The target is the bacterial UPF0235 protein ENO24_05250: MESHDEESQPTSVVLSVRVVPGASKSEIVGTEGDALKVRVAAPPVKGKANRELTKTLARALGIASRDVEVVAGHTARLKKVRVHGADPAAVSRLLASTDRLG

The starting binder is a nanobody (VHH) of 119 residues: QVQLVESGGGLVQPGGSLRLSCAASGFTFGYSVMYWVRQAPGKGPEWLSHMLIADGTTKYTDSVKGRFTISRDNAKNTLYLQMNSLKPDDTAVYYCVAKTSSSPGIDYWGQGTQVTVSS

Co-folded model of the target and the binder:
Amino acid sequence: MESHDEESQPTSVVLSVRVVPGASKSEIVGTEGDALKVRVAAPPVKGKANRELTKTLARALGIASRDVEVVAGHTARLKKVRVHGADPAAVSRLLASTDRLG
Amino acid sequence: QVQLVESGGGLVQPGGSLRLSCAASGFTFGYSVMYWVRQAPGKGPEWLSHMLIADGTTKYTDSVKGRFTISRDNAKNTLYLQMNSLKPDDTAVYYCVAKTSSSPGIDYWGQGTQVTVSS
């Protein structure tokens, strides 16, 4: 996929995410522990919560939901999520939203 | 393992300049937010500047605006702080700090480099 010039920009990135299901609104709400905290408006059934999580992250990153994949923790609230094709600047802006500089 | 190694500190006279470096490894540098933080003896940490590494967007605290410049070299996974017009009040340990995509809730700290501004 990516050529031998791998230093320029990776094709995907992994995020650690802690999911809070059963919320009234799907939204990224900061961090908890070492993970990004995401509330999802879906019941705590793994297929439904995972689909709502991928939609929420895709919306925040400006990509399609099919490009967001839960890769670990499918039945756990703490998950690893691979994001394909996201603009690295969008990822950095998401991280900076919890920034101490304000 | 995330590693951040600062260098370039030292003793400099008021009005002088120093350039700090922070060599980063163990995470995807281009997806990170990088910071310079300083801590003077007996004081709490002061967060001076950040850079969103992907697009180079920067922010500075008022105490260093116009005197300090954050920059990076993505090919070397290295962050820099150019410090000009140094004052005795800039004397501190300077730390490089990273916020990574794989551990968004953790700030990773380097070991620090001492800057002393004295005549």
């Amino acid at each position: 996929m990516e050529s031998h010039d791998e230093e320029s920009q990776p094709t995907s990135v992994v995020l650690s995410v802690r999911v809070v299901p059963g919320a009234s609104k799907s939204e990224i709400v900061g961090t908890e522990g070492d993970a990004l905290k995401v509330r999802v408006a879906a019941p705590p059934v793994k297929g439904k919560a995972n689909r709502e999580l991928t939609k929420t992250l895709a919306r925040a990153l400006g990509i399609a939901s099919r490009d967001v994949e839960v890769v670990a923790g499918h039945t756990a609230r703490l998950k690893k999520v691979r994001v394909h094709g996201a603009d690295p600047a969008a990822v950095s802006r998401l991280l900076a939203s919890t920034d101490r500089l304000g | 393992q995330v590693q951040l190694v600062e260098s370039g500190g030292g003793l400099v006279q008021p009005g002088g300049s120093l350039r700090l470096s922070c060599a980063a490894s163990g995470f995807t540098f281009g997806y990170s937010v990088m910071y310079w933080v300083r801590q003077a003896p007996g004081k709490g940490p002061e967060w001076l500047s950040h850079m969103l590494i992907a697009d180079g967007t920067t922010k500075y605290t008022d105490s260093v605006k116009g005197r300090f410049t954050i920059s990076r070299d993505n090919a070397k996974n290295t962050l820099y702080l150019q410090m000009n017009s140094l004052k005795p009040d800039d004397t501190a340990v300077y730390y490089c700090v990273a916020k990574t995509s794989s551990s968004p809730g953790i700030d990773y700290w380097g070991q620090g480099t001492q800057v002393t501004v004295s005549s």

The site combines a target helix, running roughly from Pro88 to Ala96, with strands carrying Val13, Leu15, Ser16 and Leu36. Target loops add the charged residues Asp34, Asp99 and Arg100. The nanobody's CDR1 and CDR2 lie along the helix, while CDR3 reaches across to the strands and the Asp34 loop. Both chains are numbered sequentially, without an antibody numbering scheme. The structures here are computed, so every effect on binding is a prediction rather than a measurement.

## Design 1: S101F

Ser101 in CDR3 only grazes a largely hydrophobic patch that includes target Val13, Leu15, Val91 and Leu95. With phenylalanine in its place, predicted affinity rises sharply, and this design becomes the current lead. The ring nestles among target Val13, Leu15, Leu61, Val83, Val91 and Leu94, probably filling a pocket that serine is too small and polar to use. Binder Tyr31 also gains a hydrogen bond to the backbone of target Ala86, while losing one to Ser92.

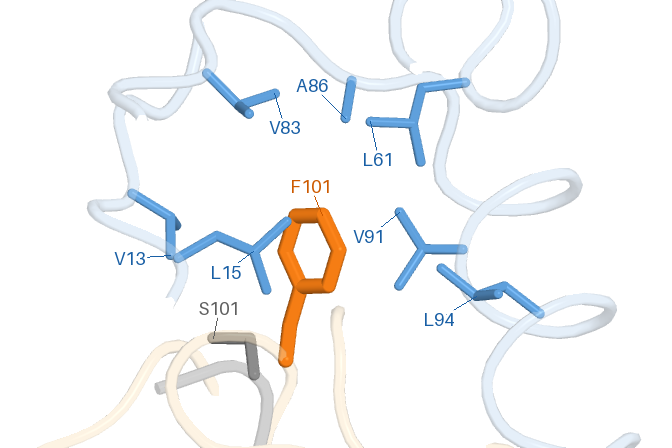
S101F is shown among target Val13, Leu15, Leu61, Val83 and Val91, with the old side chain gray, the new one orange and target residues blue. Throughout, dashed lines are the polar contacts of just the one model drawn; the text goes by what most predictions agree on, which may be fewer bonds.

## Design 2: H50Y

His50 in CDR2 hydrogen-bonds to target Asp99 and rests against Leu101. The predicted effect of tyrosine is neutral, so the current lead stands. Tyr50 makes no lasting contact, and binder Lys59 loses its hydrogen bond to the backbone of target Leu101. These interactions apparently contribute little.

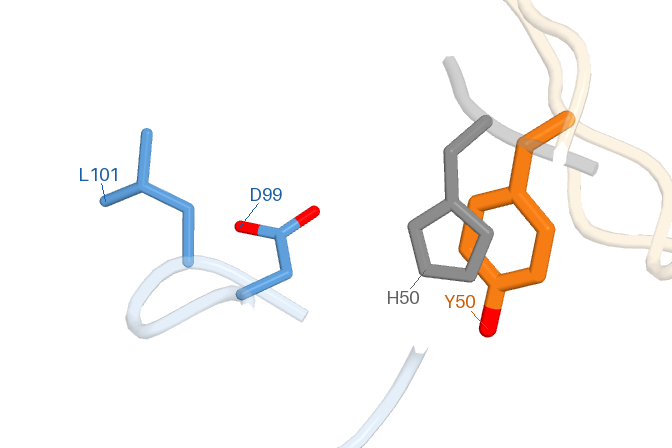
H50Y is shown beside target Asp99 and Leu101.

## Design 3: L52Y

Leu52 in CDR2 lies against Ser92 and Ala96 of the target helix. Tyrosine leaves predicted affinity about level and is not kept. It preserves both contacts and reaches target Leu95, while binder Lys59 again loses its hydrogen bond. The position seems to accept a ring without profiting from it.

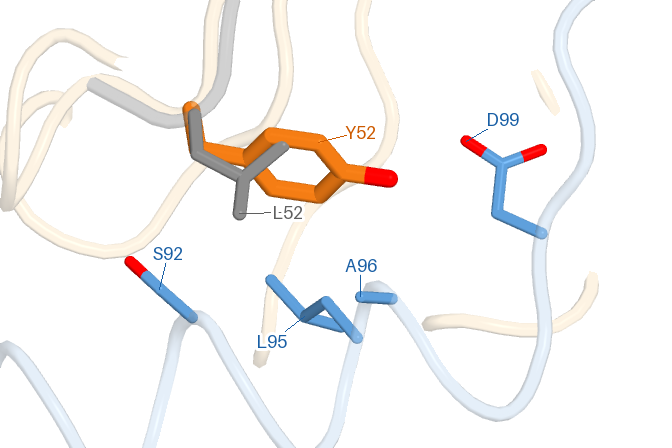
L52Y is shown with target Ser92, Leu95, Ala96 and Asp99.

## Design 4: T57S

Thr57 in CDR2 has no consistent contact with the target. Shortening it to serine leaves the modelled interaction essentially unchanged, and threonine stays. Serine does not engage the target either, so the missing methyl group probably has no role at the interface.

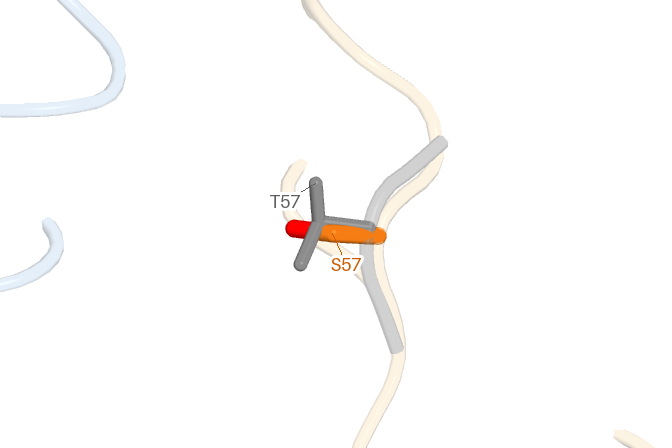
T57S is shown with no target residue near enough to draw.

## Design 5: S32L

Ser32 in CDR1 lightly brushes target Leu95. Predicted affinity falls when it becomes leucine. The larger residue merely skims target Ser92, and although a few contacts form along the helix, binder Tyr31 no longer sits against target Ala86. Bulk here may disturb the neighbouring tyrosine.

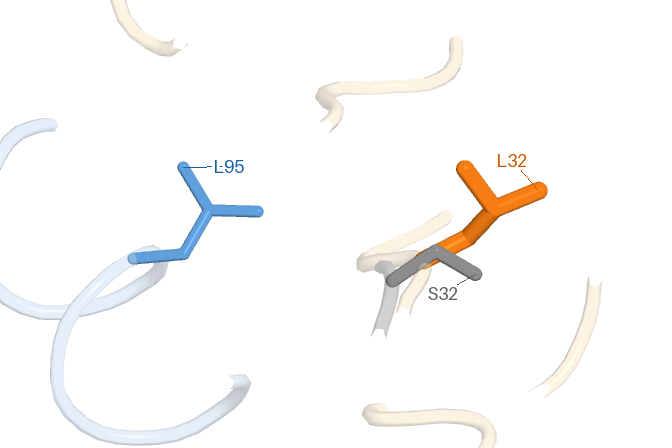
S32L is shown near target Leu95.

## Design 6: T100D

Thr100 in CDR3 also makes only glancing contact with target Leu95. Aspartate has a strongly negative predicted effect. Its own contact is just as faint, but binder Tyr31 loses its packing against target Thr11, Val13 and Ala86. A charge beside this hydrophobic surface may be costly to strip of water and may unsettle the adjacent CDR1.

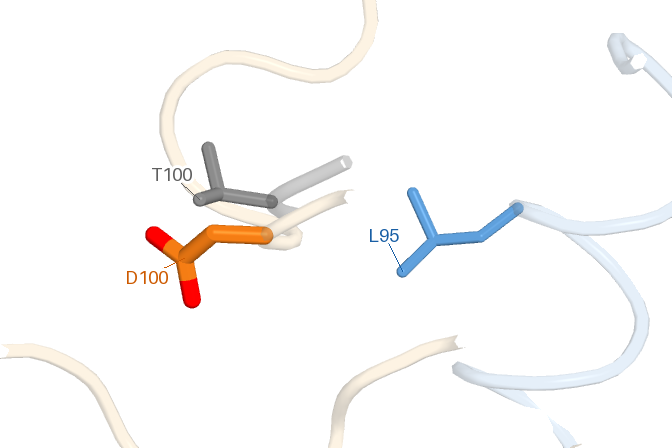
T100D is shown beside target Leu95.

## Design 7: S102T and I106L

In CDR3, Ser102 forms a backbone-to-backbone hydrogen bond with target Ser16, and Ile106 leans on target Asp34. With both mutated, the modelled interaction gets weaker. Leu106 keeps its contact, but Thr102 touches target Val13 instead of making the hydrogen bond, and binder Pro104 parts from target Leu15. Threonine's branch may disturb the backbone pairing, though the two mutations cannot be separated.

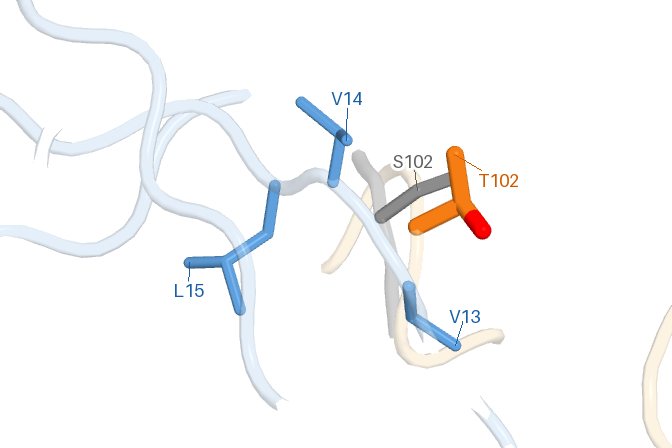
S102T is shown with target Val13, Val14 and Leu15.

## Design 8: P104L and D107W

Pro104 in CDR3 fits against target Leu15, Thr31 and Leu36, while binder Asp107 forms a salt bridge with target Arg100. Replacing both makes predicted affinity fall steeply. Leu104 meets target Leu36 and Leu95, and Trp107 exchanges the salt bridge for a faint touch on target Asp99. The CDR3 backbone bonds to target Ser16 and Asp34 also disappear. Losing proline's rigidity, the charge pair or both could be responsible.

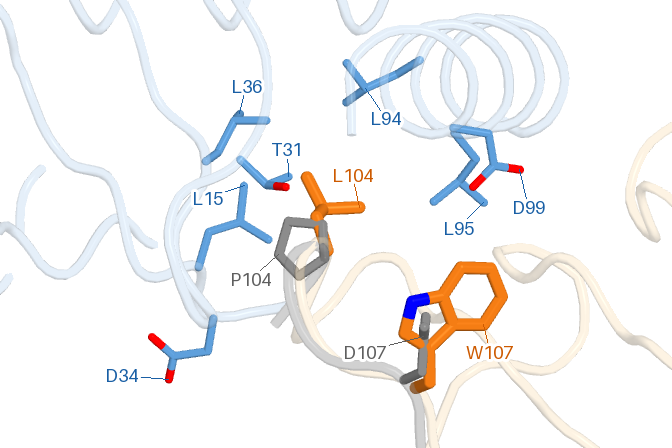
P104L and D107W are shown with target Leu15, Thr31, Asp34, Leu36, Leu95 and Asp99.

## Design 9: Y31A and P104V

Tyr31 in CDR1 contacts target Thr11, Val13, Ala86, Pro88 and Val91 and hydrogen-bonds to the Ala86 backbone. Binder Pro104 sits against target Leu15, Thr31 and Leu36. The predicted effect of this pair is large and negative. Ala31 retains only target Pro88 and Val91, Val104 trades target Leu15 for Leu95, and both CDR3 backbone bonds vanish again. That repeated loss suggests proline shapes the loop, although removing the tyrosine ring may also be costly.

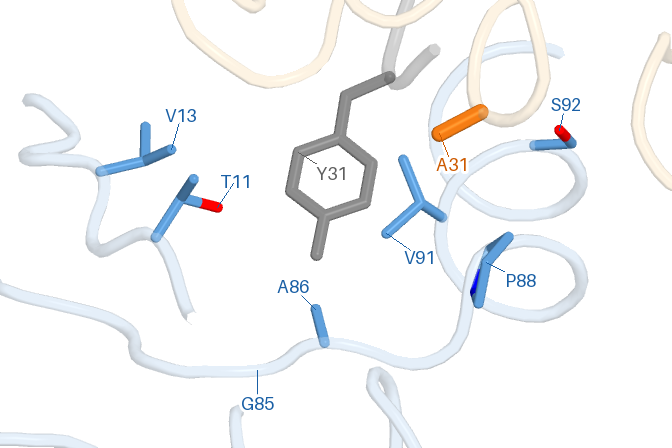
Y31A is shown among target Thr11, Val13, Ala86, Pro88 and Val91.

## Design 10: Y31R and S102T

Arginine replaces the tyrosine lying between target Val13 and Pro88, and threonine replaces the serine paired with target Ser16. The modelled interaction gets much weaker. Arg31 reaches only target Pro88 and Val91, and Thr102 again gives up the backbone bond for contact with target Val13. A flexible, charged chain is probably a poor substitute for a ring on this surface, but either mutation may contribute.

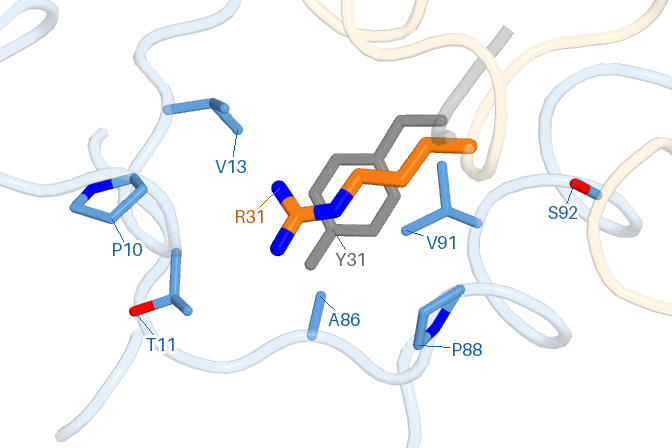
Y31R is shown with target Pro10, Thr11, Val13, Ala86, Pro88 and Val91.

## Design 11: G105E

Gly105 in CDR3 hydrogen-bonds through its backbone to that of target Asp34. With glutamate, predicted affinity falls sharply. The binder cannot be placed reliably on the target, so its new contacts are unknown. Plausibly, this close approach leaves no room for a side chain, especially an acidic one near target Glu32 and Asp34.

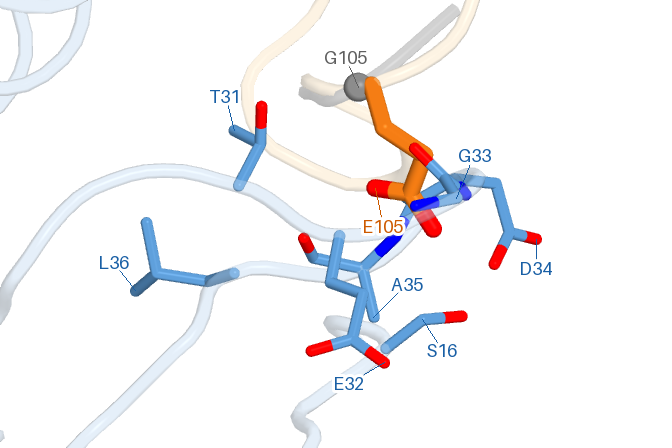
G105E is overlaid on the current lead's pose, with target Ser16, Thr31, Glu32, Asp34 and Leu36.

## Design 12: Y31F

This mutation removes only the hydroxyl of binder Tyr31, the residue that hydrogen-bonds to the backbone of target Ala86. The predicted effect is negative. Phe31 still contacts target Thr11, Val13, Pro88 and Val91 but loses Ala86, and binder Phe101 slips from target Leu61. The hydroxyl appears to add an anchor that the ring alone cannot supply.

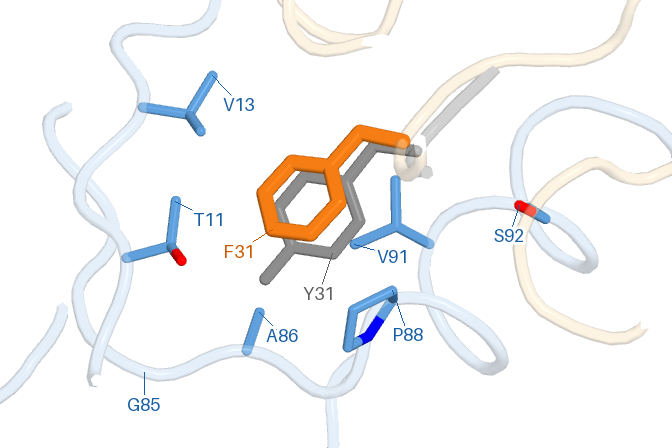
Y31F is shown beside target Thr11, Val13, Ala86, Pro88 and Val91.

## Design 13: S32W

Binder Ser32, scarcely in contact with target Leu95, now becomes tryptophan. Predicted affinity falls a long way. Trp32 only brushes target Ser92, binder Tyr31 loses its packing with target Thr11 and Ala86, and binder Lys59 loses its hydrogen bond. As with leucine, added bulk seems to displace the tyrosine, and the larger residue costs more.

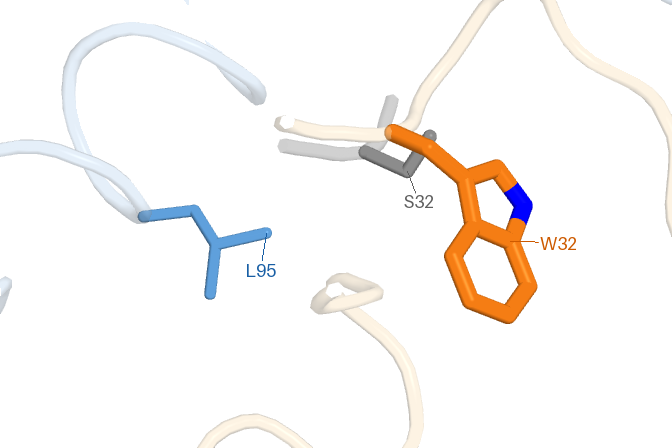
S32W is shown near target Leu95.

## Design 14: V33L and T100I

Val33 in CDR1 rests on target Leu95, which Thr100 in CDR3 just grazes. The modelled interaction gets stronger, and both mutations enter the current lead. Leu33 spans target Leu95 and Asp99, Ile100 remains at the fringe of the interface, and binder Leu52 loses target Ala96. Leucine's longer reach may help, and isoleucine may suit the nonpolar surroundings better than aspartate does, but neither mutation is tested alone.

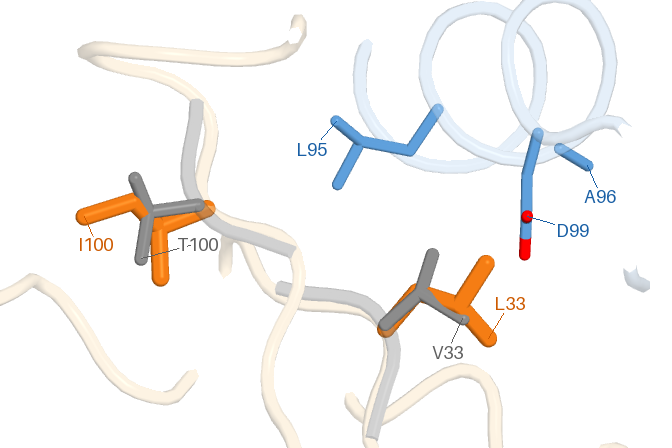
V33L and T100I are shown with target Leu95, Ala96 and Asp99.

## Design 15: F101Y and S102V

Binder Phe101 now sits among target Val13, Leu15, Leu61, Val83, Ala86 and Val91, next to the backbone bond between binder Ser102 and target Ser16. Together the mutations have a strongly negative predicted effect. Tyr101 keeps only target Val13, Leu15 and Val91. Val102 still hydrogen-bonds to target Ser16, though no longer backbone to backbone, and binder Tyr31 lets go of target Ala86. The pocket may resist a buried hydroxyl, and branching at position 102 may add to the cost.

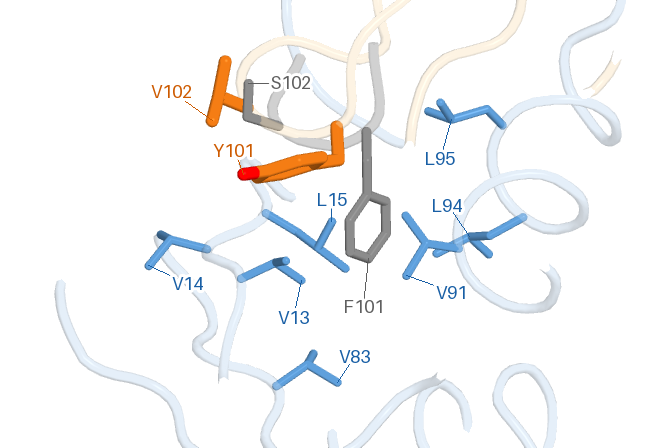
F101Y and S102V are shown with target Val13, Val14, Leu15, Val83 and Val91.

## Design 16: F101I and I106L

Binder Phe101 reaches as far as target Leu61 and Val83, while binder Ile106 lies against target Asp34. Predicted affinity falls with this pair. Ile101 touches target Val13, Val91 and Leu94 but misses Leu15, Leu61 and Val83, whereas Leu106 preserves its contact. Isoleucine is probably too short to fill the pocket, although a cost from I106L cannot be excluded.

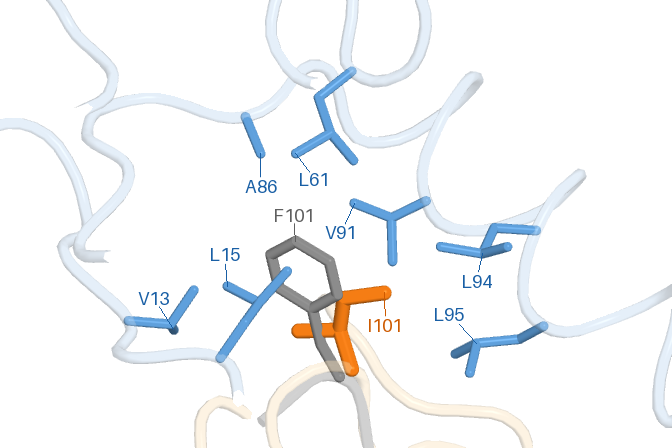
F101I is shown among target Val13, Leu15, Leu61, Val91 and Leu94.

## Design 17: Y31N and K99W

Binder Tyr31 bridges target Val13, Ala86 and the start of the helix, while Lys99 in CDR3 lightly touches target Leu95 and Thr98. The modelled interaction becomes far weaker, and no dependable binding arrangement emerges. Contacts therefore cannot explain the result. Loss of the tyrosine ring and crowding by tryptophan are both possible causes.

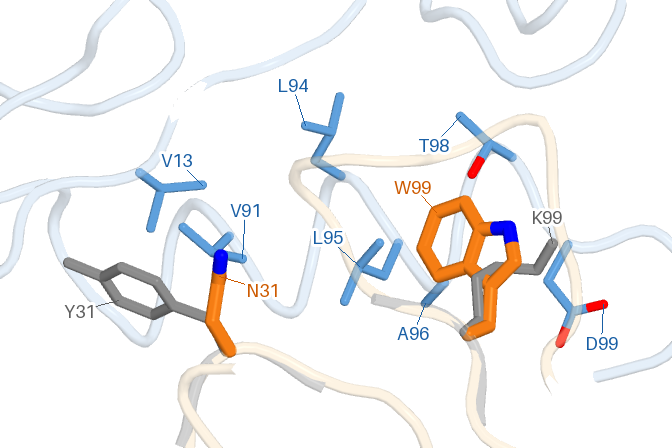
Y31N and K99W are overlaid on the current lead's pose, with target Val13, Val91, Leu95, Thr98 and Asp99.

## Design 18: Y31H and Y35F

Both of these CDR1 tyrosines make hydrogen bonds, Tyr31 to the backbone of target Ala86 and Tyr35 to target Asp99. Predicted affinity falls steeply on replacing them. His31 contacts only target Pro88, and Phe35 touches target Asp99 without bonding to it. The smaller, more polar histidine probably fits poorly, but the missing hydroxyl at position 35 may matter too.

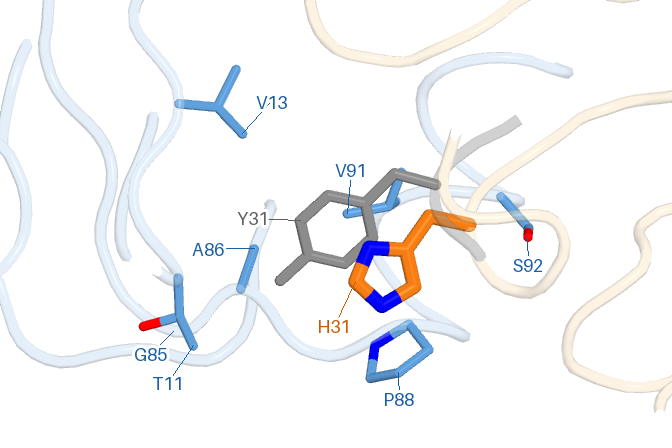
Y31H is shown with target Thr11, Val13, Ala86, Pro88 and Val91.

## Design 19: A54G

Ala54 in CDR2 sits against target Pro88. The predicted effect of removing its methyl group is positive, and this design becomes the current lead. The backbones of binder Gly54, Gly30 and Ser32 now form hydrogen bonds with target Ser92, and binder Leu33 reaches target Ala96. Glycine probably lets CDR1 and CDR2 settle closer to the helix.

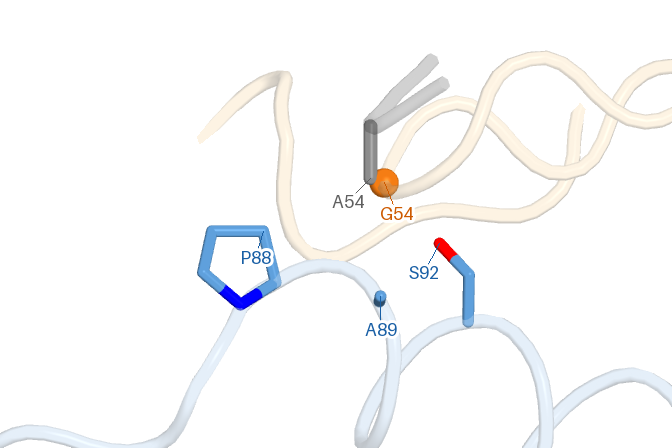
A54G is shown beside target Pro88, Ala89 and Ser92.

## The final design and what the target wants

Design 19 is the best overall, carrying V33L, A54G, T100I and S101F. Its predicted affinity is far above that of the starting nanobody, and its interface is modelled with confidence.

Its sequence is: QVQLVESGGGLVQPGGSLRLSCAASGFTFGYSLMYWVRQAPGKGPEWLSHMLIGDGTTKYTDSVKGRFTISRDNAKNTLYLQMNSLKPDDTAVYYCVAKIFSSPGIDYWGQGTQVTVSS

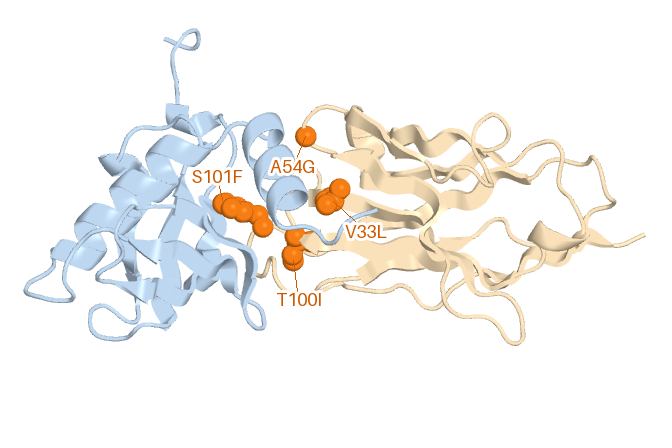
The final complex is shown with the target pale blue, the binder pale orange and the side chains that differ from the start as orange spheres.

The predictions favor two aromatic anchors with different chemistry. Binder position 101 does best with phenylalanine, which fills the hydrophobic pocket lined by target Val13, Leu15, Leu61, Val83 and Val91. Position 31 does best with tyrosine, which combines ring packing with a hydrogen bond to the backbone of target Ala86.

Around these anchors, the models favor residues that allow backbone hydrogen bonds. Ser102, Pro104 and Gly105 appear to hold CDR3 against target Ser16 and Asp34, while a small Ser32 and Gly54 suit the approach to target Ser92. Binder Leu33 and Ile100 are favored as a pair near target Leu95. The polar links from binder Tyr35 to target Asp99 and from binder Asp107 to target Arg100 are reasonable to keep, though neither is tested alone. The mutations tried at binder positions 50, 52 and 57 make little predicted difference.

The predictions argue against bulk at binder position 32, acidic residues at 100 or 105, and loss of the Tyr31 hydroxyl. With less certainty, because the evidence comes from paired mutations, they also disfavor a smaller or more polar replacement for Phe101, a branched residue at 102, and removal of Pro104.